The target is a glutathione transferase from Favolaschia claudopus.

Target sequence: MVLKFYASPFPVAGGGIVALALAEKQAAFDFVPIDLKTKEQKTAEYMALNPFGKVPAINDDGFVMYESRAICRYVDEKFAGQGTTLVPKGTKERALVEQAVSVESMTLFPPLDKVVWEVVVKPERGLAPDQAIVGKGLKEISDTLDVYEGILGKHRYLAGDDFTLADLVHCGYLPFLVEKGVDIMTAKERPNVARWWNELMSRPTWVKLQAEGMKSTV

Starting minibinder sequence: MSLYYIYYQLLYSGKADSPEGKELLKEAKELMKKRVKQVESGQYTPTEEEKKKNKKLMKRMSKVSGFKLL

Here is the predicted structure of the unmutated complex.
């Protein structure tokens, strides 16, 4: 039986991260859309898959898990030997990928999540962004990107010279800022970040995912 | 400039089935298909003309859907 993938139909956020990993692995899956507008993710039925009531989740023939970044690791291992290797097997190479993913999760994502809430979620509900929260969050994101600029001056990608999970996890939420007109990823002061970002946004897997949307492979 | 987010916002809005909404979604889908072919052929960077065309379409979709761009 093919893996069931539960996410919103929007190929962004945590669902977009997992969908991109599935595309990179050329993995077969059955997409099960979850309607966030009716709060389907908060029903008892869905919360049996993820007790935190959020998307994404997977069900692999009775093995259920959630958390987009953990799901990507599972998918990379399950489909080892096909598509792109997202987590290399060498001890040191894997450690550098995990280091960079941890930075994304613990340093970049928290201020990014707050800014996305203010500039995407609140306006969709008729509420104005809190500009103090936005300003602080953008400063924190910018400080992290300044560090990335140095790293990406030495290597093509965040964990070395190959695209890995370390880069992939940046494709879910940062596009929200770019679509809102925040030019933080292509600032002239950070040419290596801009080059890296443009490469991520030009990957055929990403472009096809965005153009075709979430849908079952079989 | 990416038109993907605004496309999905219009698609899942109450305006998707309006005559103008249908036409904008069709036009956007045609541009997305062209972009897929570009990256599949190894042409990764959009031209300035393509960026301008996408930006104009995003503004039209924003107006119809009611989603504000920055």
């Amino acid at each position: 039986m093919v893996l069931k993938f539960y996410a919103s139909p929007f190929p962004v956020a945590g669902g977009g991260i997992v969908a991109l990993a599935l595309a990179e692995k050329q993995a077969a899956f059955d997409f099960v859309p979850i309607d966030l507008k009716t709060k389907e993710q908060k029903t008892a039925e869905y919360m049996a898959l993820n007790p935190f009531g959020k998307v994404p989740a997977i069900n692999d023939d009775g093995f259920v898990m959630y958390e987009s970044r953990a799901i990507c690791r599972y998918v990379d291992e399950k489909f080892a030997g096909q598509g792109t290797t997202l987590v290399p097997k060498g001890t040191k190479e894997r450690a550098l990928v995990e280091q960079a993913v941890s930075v994304e999760s613990m340093t970049l994502f928290p201020p990014l999540d707050k800014v996305v809430w203010e500039v995407v979620v609140k306006p969709e509900r008729g509420l104005a962004p809190d500009q103090a929260i936005v300003g602080k969050g953008l400063k924190e994101i910018s400080d992290t990107l300044d560090v990335y600029e140095g790293i990406l001056g030495k290597h093509r990608y965040l964990a070395g010279d190959d695209f890995t999970l370390a880069d992939l996890v940046h494709c879910g939420y940062l596009p929200f800022l770019v679509e809102k007109g925040v030019d933080i990823m292509t600032a002239k002061e950070r040419p290596n970040v801009a080059r890296w970002w443009n490469e991520l946004m030009s990957r055929p897997t990403w472009v096809k995912l965005q153009a075709e949307g979430m849908k079952s492979t079989v | 400039m990416s038109l993907y987010y605004i496309y999905y916002q219009l698609l899942y809005s109450g305006k998707a089935d309006s005559p103008e909404g249908k036409e904008l979604l069709k036009e956007a889908k045609e541009l997305m298909k062209k972009r897929v072919k570009q990256v599949e052929s190894g042409q990764y960077t959009p031209t300035e003309e393509e960026k301008k065309k996408n930006k104009k379409l995003m503004k039209r979709m924003s107006k119809v859907s009611g989603f504000k761009l920055l």

Every structure and binding effect described here is a computer prediction, not a measurement.

## Trial 1

R35H/E40H is predicted to bind far worse than the starting design. In the binder's second helix, Arg35 originally hydrogen-bonds to target Ser202 and rests against Val207, while binder Glu40 forms a salt bridge with target Lys208. Histidine, compact and mostly neutral, may be a poor stand-in for either, but the variant's placement is too uncertain to tell.

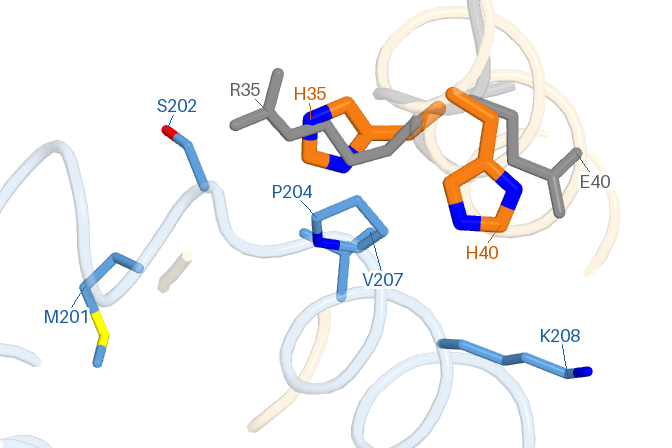
R35H/E40H near target Ser202, Val207 and Lys208, with old side chains in gray, new ones in orange and target residues in blue. Dashes in these pictures mark polar contacts in a single prediction; only those that persist from model to model count as bonds in the text.

## Trial 2

With E40L/Y44F/L69D, predicted binding is much worse. Leucine cannot keep the salt bridge to target Lys208, and aspartate puts a negative charge where binder Leu69 grazed target Glu179, possibly causing repulsion. Binder Tyr44 has no lasting contact to lose at this stage. No reliable complex emerges to check either explanation.

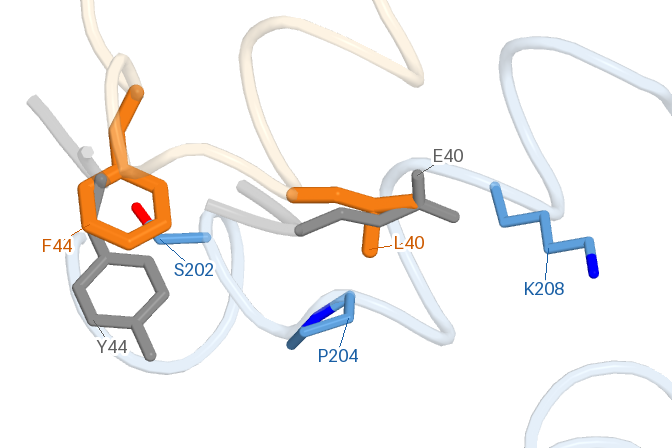
E40L and Y44F beside target Ser202, Pro204 and Lys208.

## Trial 3

R35P/L70R is also predicted to bind far worse. Proline removes the side chain that bonded to target Ser202 and tends to disrupt a helix. At the binder's C-terminus, arginine brings a positive charge where Leu70 lay against target Lys180. Either could be responsible, and the new contacts cannot be established.

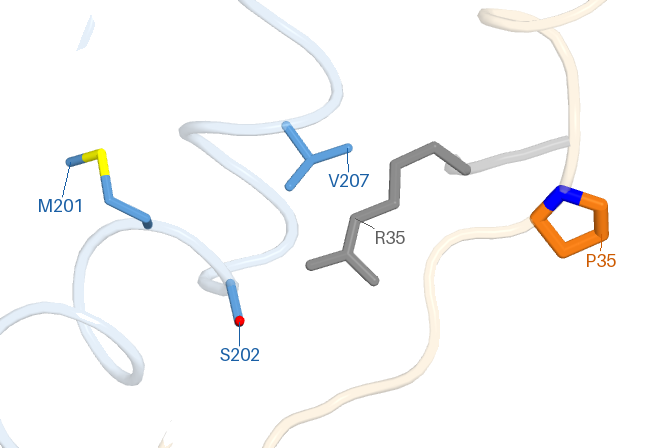
R35P, overlaid on the earlier design's pose, with target Met201, Ser202 and Val207.

## Trial 4

The prediction for I6K/V39Y is much worse binding. Binder Val39 sits against target Pro204 and Val207, where a tyrosine ring may not fit. Binder Ile6 bonds to target Glu179 through its backbone, which lysine could also do, so that contact suggests no obvious penalty. The variant finds no dependable position on the target.

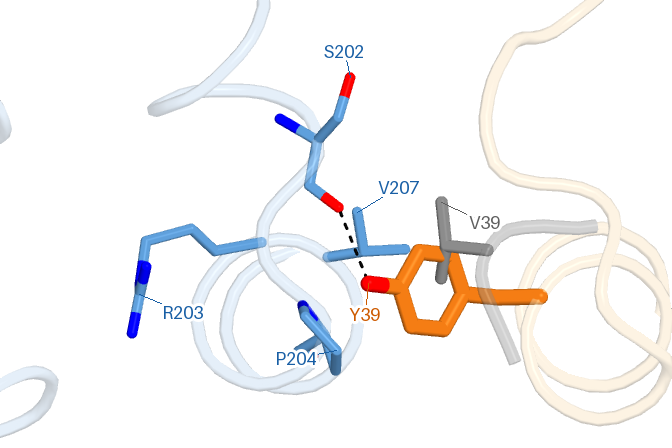
V39Y next to target Pro204 and Val207.

## Trial 5

Y5F/L70F is predicted to bind worse, though with some doubt. Binder Tyr5 hydrogen-bonds to target Glu124 and touches Phe10, Val120, Phe176 and Glu179, whereas phenylalanine, lacking the hydroxyl, keeps only Phe176 and Glu179. Binder residue 70 moves from target Lys180 to Gly181. The thinner contact at position 5 may be the cost, but the substitutions are not tested separately.

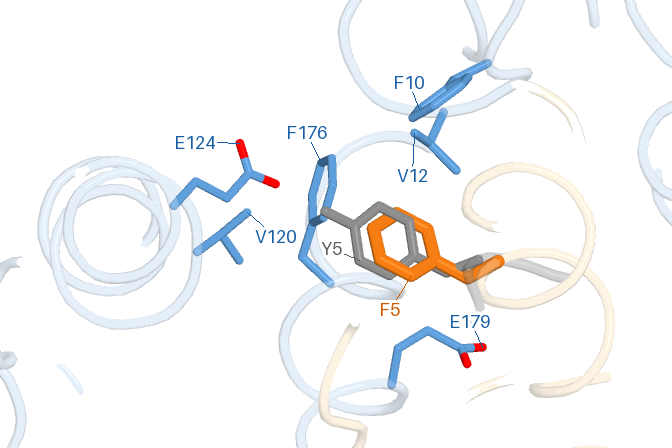
Y5F among target Phe10, Val120, Glu124, Phe176 and Glu179.

## Trial 6

For Y4S/V39I/L70P, modelled binding is far worse. Serine gives up the ring that met target Gln210, isoleucine adds bulk against target Pro204 and Val207, and proline replaces the leucine resting on target Lys180. Several parts of the interface change at once, and without a trustworthy structure none can be singled out.

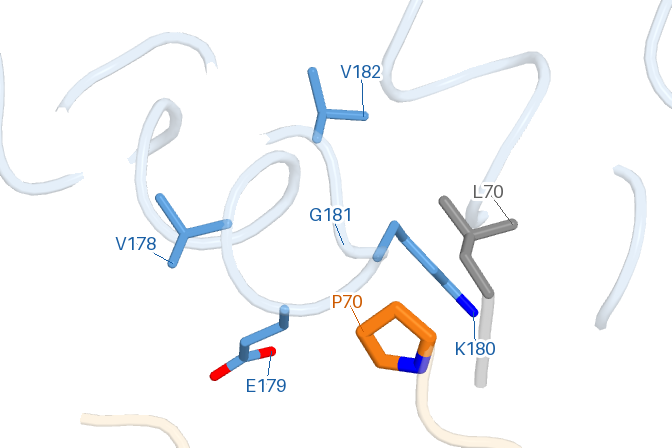
L70P near target Glu179, Lys180 and Gly181.

## Trial 7

V39L/Y44Q/L70P is likewise predicted to bind much worse, so the starting design remains the running best. This variant cannot be placed reliably either. Since binder Tyr44 makes no stable contact, suspicion falls on the altered shape against target Pro204 and Val207, or on the rigid proline beside target Lys180.

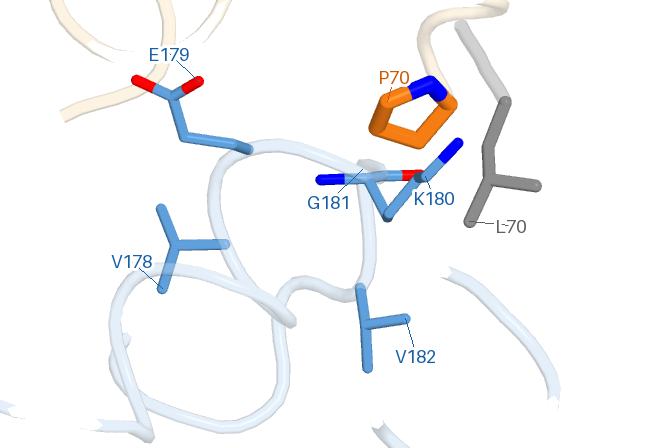
L70P, superimposed on the earlier design's pose, with target Glu179, Lys180 and Val182.

## Trial 8

L11Y/L70F is predicted to bind far better and becomes the running best. Binder Leu11 had no steady partner, but Tyr11 lies against target Phe10 and Lys37, hydrogen-bonds to Asp35 and makes a backbone hydrogen bond to Lys37. A ring with a polar tip seems well suited to this mixed surface. Binder Phe70 reaches the hydrophobic target Val119 and pairs backbones with Lys180, which leucine merely leaned on.

The whole binder also shifts. Its Tyr8 takes over from Tyr5 in bonding to target Glu124, and its Tyr44 now meets target Ser202. L70F also appears in trial 5, which hints that Tyr11 matters here, although neither trial isolates a substitution.

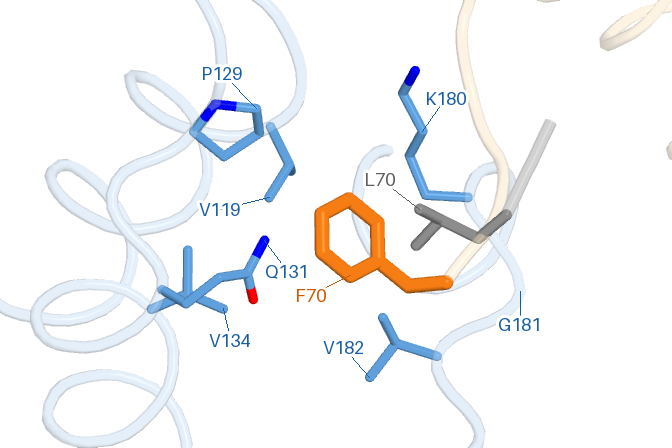
L70F with target Val119, Val134, Lys180 and Val182.

## Trial 9

Y5W/Y44E leaves predicted binding about the same and is not kept. Binder Trp5 adds target Val120 and Lys180 to its neighbors, but binder Tyr8 loses target Phe176, so the larger ring may just redistribute the packing. Binder Glu44 retains the backbone hydrogen bond to target Ser202, which needs no particular side chain.

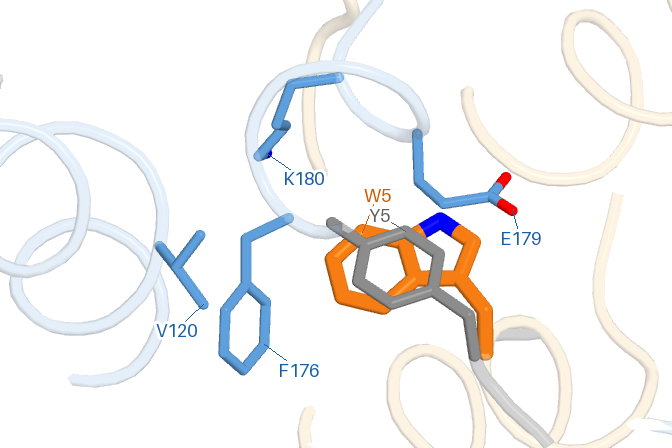
Y5W against target Val120, Phe176, Glu179 and Lys180.

## Trial 10

With Y8R/K68P the design is predicted to bind better, and both substitutions carry forward. Binder Arg8 turns tyrosine's hydrogen bond with target Glu124 into a salt bridge while still lying along Phe10 and Phe176. Its long stem and charged tip plausibly suit an acid flanked by aromatic rings. Binder Pro68 gains a backbone hydrogen bond to target Lys180, which Lys68 only brushed. Stiffening the tail and removing a like charge could contribute too.

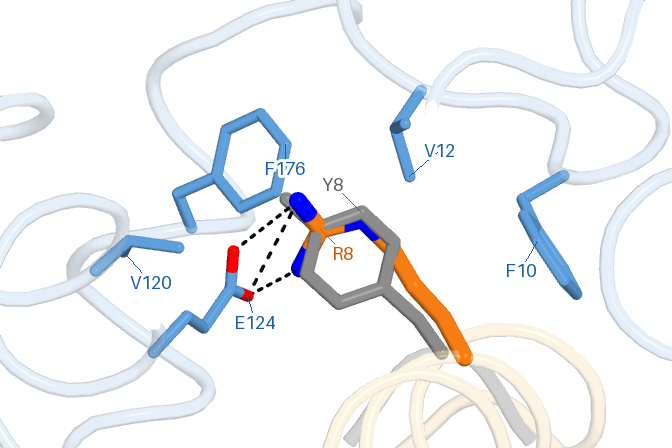
Y8R with target Phe10, Glu124 and Phe176.

## Trial 11

S2P/Y7A is predicted to bind about as well as the running best, which stays. Binder Pro2 loses serine's hydrogen bond to target Gln210, while binder Met1 picks up target Trp206, perhaps in compensation. Binder Ala7 still touches target Phe10, suggesting that a ring is dispensable at position 7.

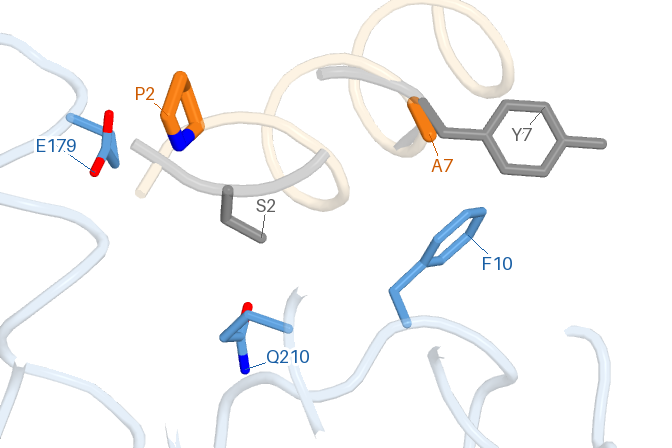
S2P/Y7A near target Phe10, Glu179 and Gln210.

## Trial 12

Worse binding is predicted for Y44F/F67W. The local contacts do not readily explain it: binder Trp67 stays on target Pro123 and Glu124 and even adds a hydrogen bond to the Pro123 backbone, while binder Phe44 loses packing on target Ser202 but keeps its backbone bond. The cost may lie farther away, where binder Tyr11 loses its hydrogen bond to target Asp35.

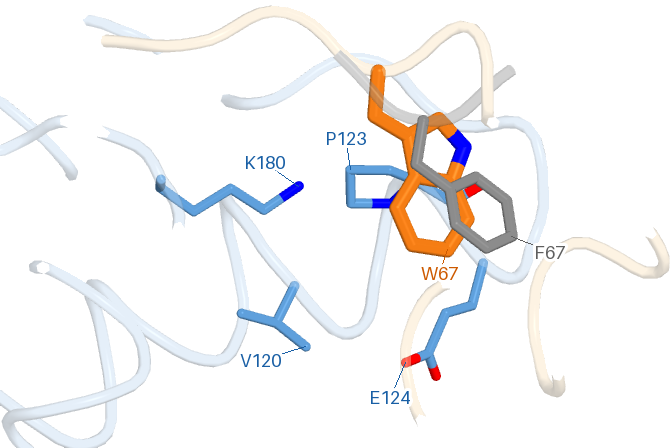
F67W beside target Pro123 and Glu124.

## Trial 13

Y7R/Y11Q/V36W is predicted to bind worse. Binder Arg7 and Gln11 hardly reach target Phe10, which both tyrosines covered, and Gln11 lacks the hydrogen bonds to target Asp35 and Lys37. Binder Trp36 spreads from target Lys208 onto Pro204 and Val207. Losing the patch around Phe10 is a likely cause, though the bulky tryptophan may share the blame.

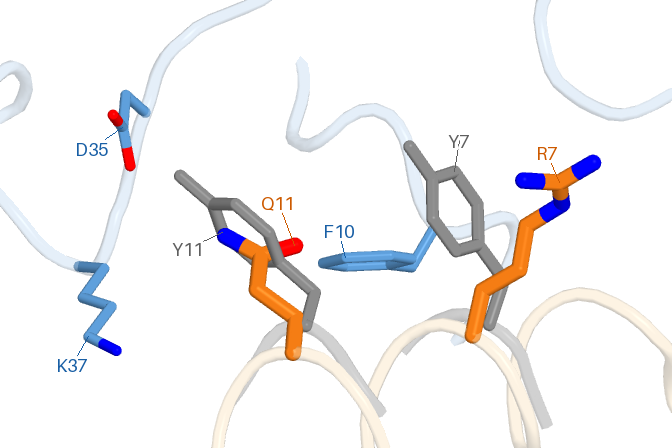
Y11Q and Y7R facing target Phe10, Asp35 and Lys37.

## Trial 14

S2P/Y4Q makes little difference to predicted binding and is set aside. Binder Pro2 again gives up the bond to target Gln210. Binder Gln4 loses tyrosine's contact with target Ala211 through Gly213, but stays on Pro11 and hydrogen-bonds to the Gln210 backbone. The salt bridge from binder Glu40 to target Lys208 also disappears, so it seems inessential in this arrangement.

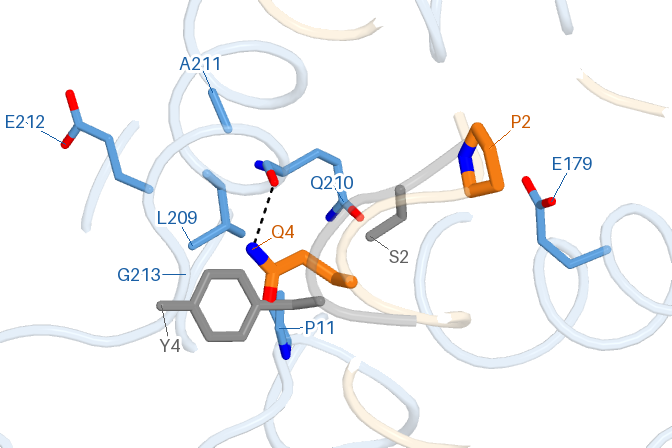
S2P/Y4Q with target Pro11, Glu179 and Gln210.

## Trial 15

With V36M/M58I, binding is predicted to be worse. Binder Met36 extends beyond valine's contact with target Lys208 to Val207, Ala211 and Glu212, and binder Ile58 touches target Glu179 as methionine did. Elsewhere, binder Tyr11 stops packing against target Asp35, and binder Tyr4 and Glu40 lose their bonds to target Gln210 and Lys208. A larger residue 36 may nudge the helices out of place despite touching more of the target.

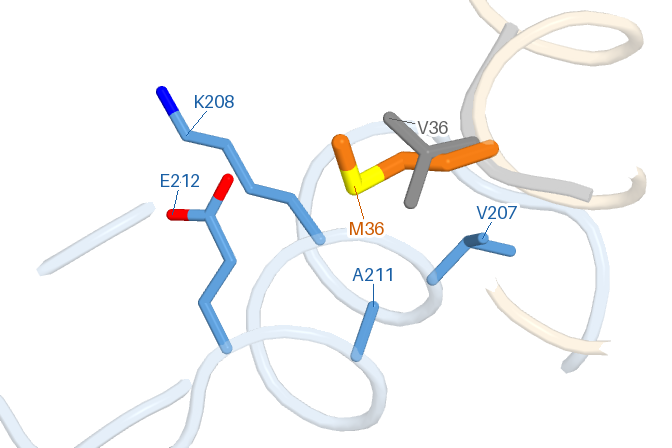
V36M against target Val207, Lys208, Ala211 and Glu212.

## Trial 16

L3Y/Y4M/Y7K is predicted to bind better, giving a new running best. Binder Tyr3 stays on target Ala211, binder Met4 fits among target Pro11, Gln210, Glu212 and Gly213, and binder Lys7 maintains contact with target Phe10. The backbone bonds from positions 3 and 4 to target Gln210 are gone, and binder Ser2 switches its hydrogen bond to target Glu179. Flexible methionine may let the helix settle more comfortably, but the contacts offer no clear explanation.

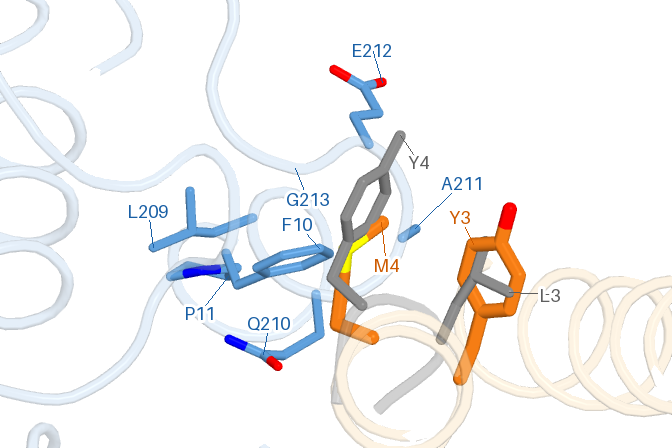
Y4M and L3Y near target Pro11, Gln210, Ala211 and Gly213.

## Trial 17

Predicted binding is essentially unchanged by Q9A/Y12M/Y44K, which is not adopted. Binder Gln9 only skimmed target Glu124, so alanine loses little. Binder Met12 trades target Phe10 for Lys37 while keeping Glu124. Binder Lys44 preserves the contacts with target Ser202, and its closeness to the positively charged target Arg156 brings no evident net penalty.

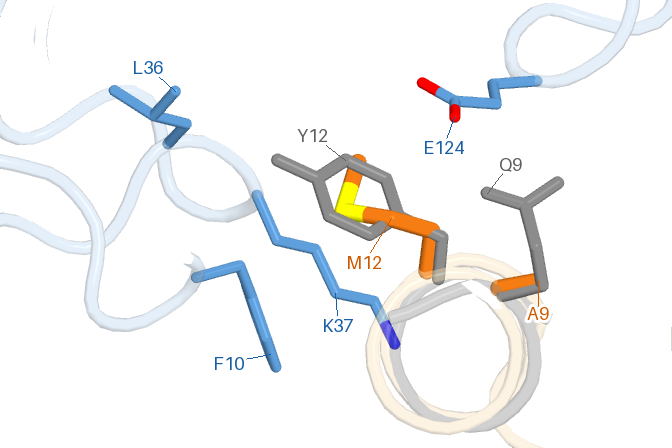
Y12M and Q9A with target Phe10, Lys37 and Glu124.

## Trial 18

Y5F/K53I is predicted to bind about the same, so the running best stands. Binder Phe5 keeps target Phe176 and Glu179 and adds Lys180, while binder residue 53 has no persistent contact in either form. Unlike in trial 5, binder Tyr5 has no hydrogen bond to target Glu124 to lose, which may be why its hydroxyl now seems expendable.

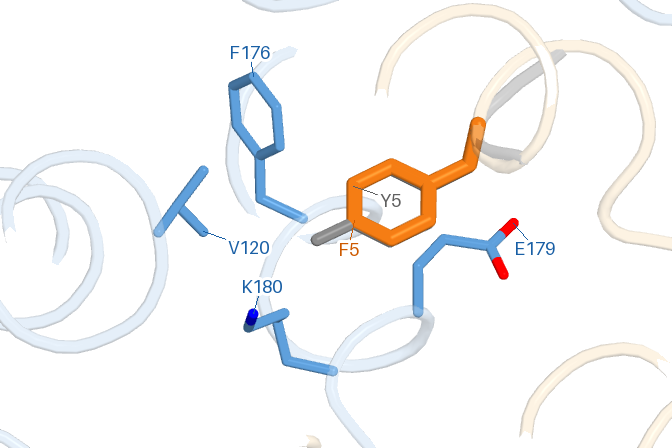
Y5F beside target Phe176, Glu179 and Lys180.

## What the target wants

The best design overall comes from trial 16. It carries L3Y/Y4M/Y7K/Y8R/L11Y/K68P/L70F and is predicted to bind far better than the start, with a confidently modelled interface.

Final sequence: MSYMYIKRQLYYSGKADSPEGKELLKEAKELMKKRVKQVESGQYTPTEEEKKKNKKLMKRMSKVSGFPLF

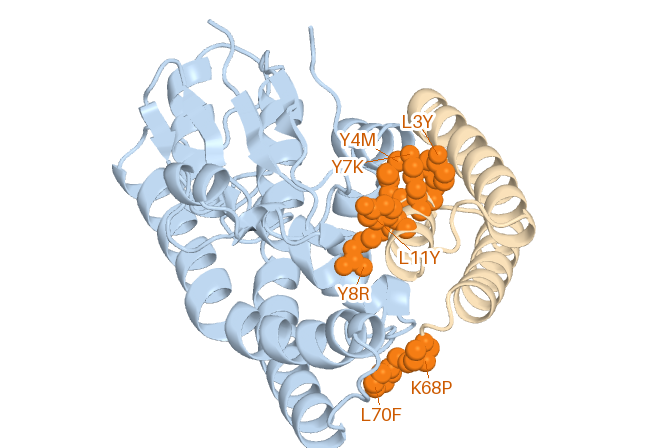
The final complex, with the target in pale blue, the binder in pale orange and side chains that differ from the start as orange spheres.

Because the substitutions come in groups, preferences at single positions are inferences. The predictions favor a first helix that covers target Phe10 and engages the acids nearby, with binder Tyr11 reaching target Asp35 and binder Arg8 pairing with target Glu124. An aromatic ring at binder position 5 suits target Phe176, and methionine at position 4 suits target Pro11. Binder positions 2, 7, 9 and 12 appear more forgiving.

In the tail, the favored combination is binder Pro68 and Phe70, both making backbone bonds to target Lys180, with the ring settled among target Val119, Val134, Leu138 and Val182. On the second helix, the predictions favor keeping binder Arg35 for target Ser202, and small valines at 36 and 39 for the surface around target Val207.

The changes to avoid are those that accompany worse predicted binding: extra bulk at binder positions 36, 39 or 67, replacement of Arg35 or Tyr11, an acid at 69, and proline or arginine at 70.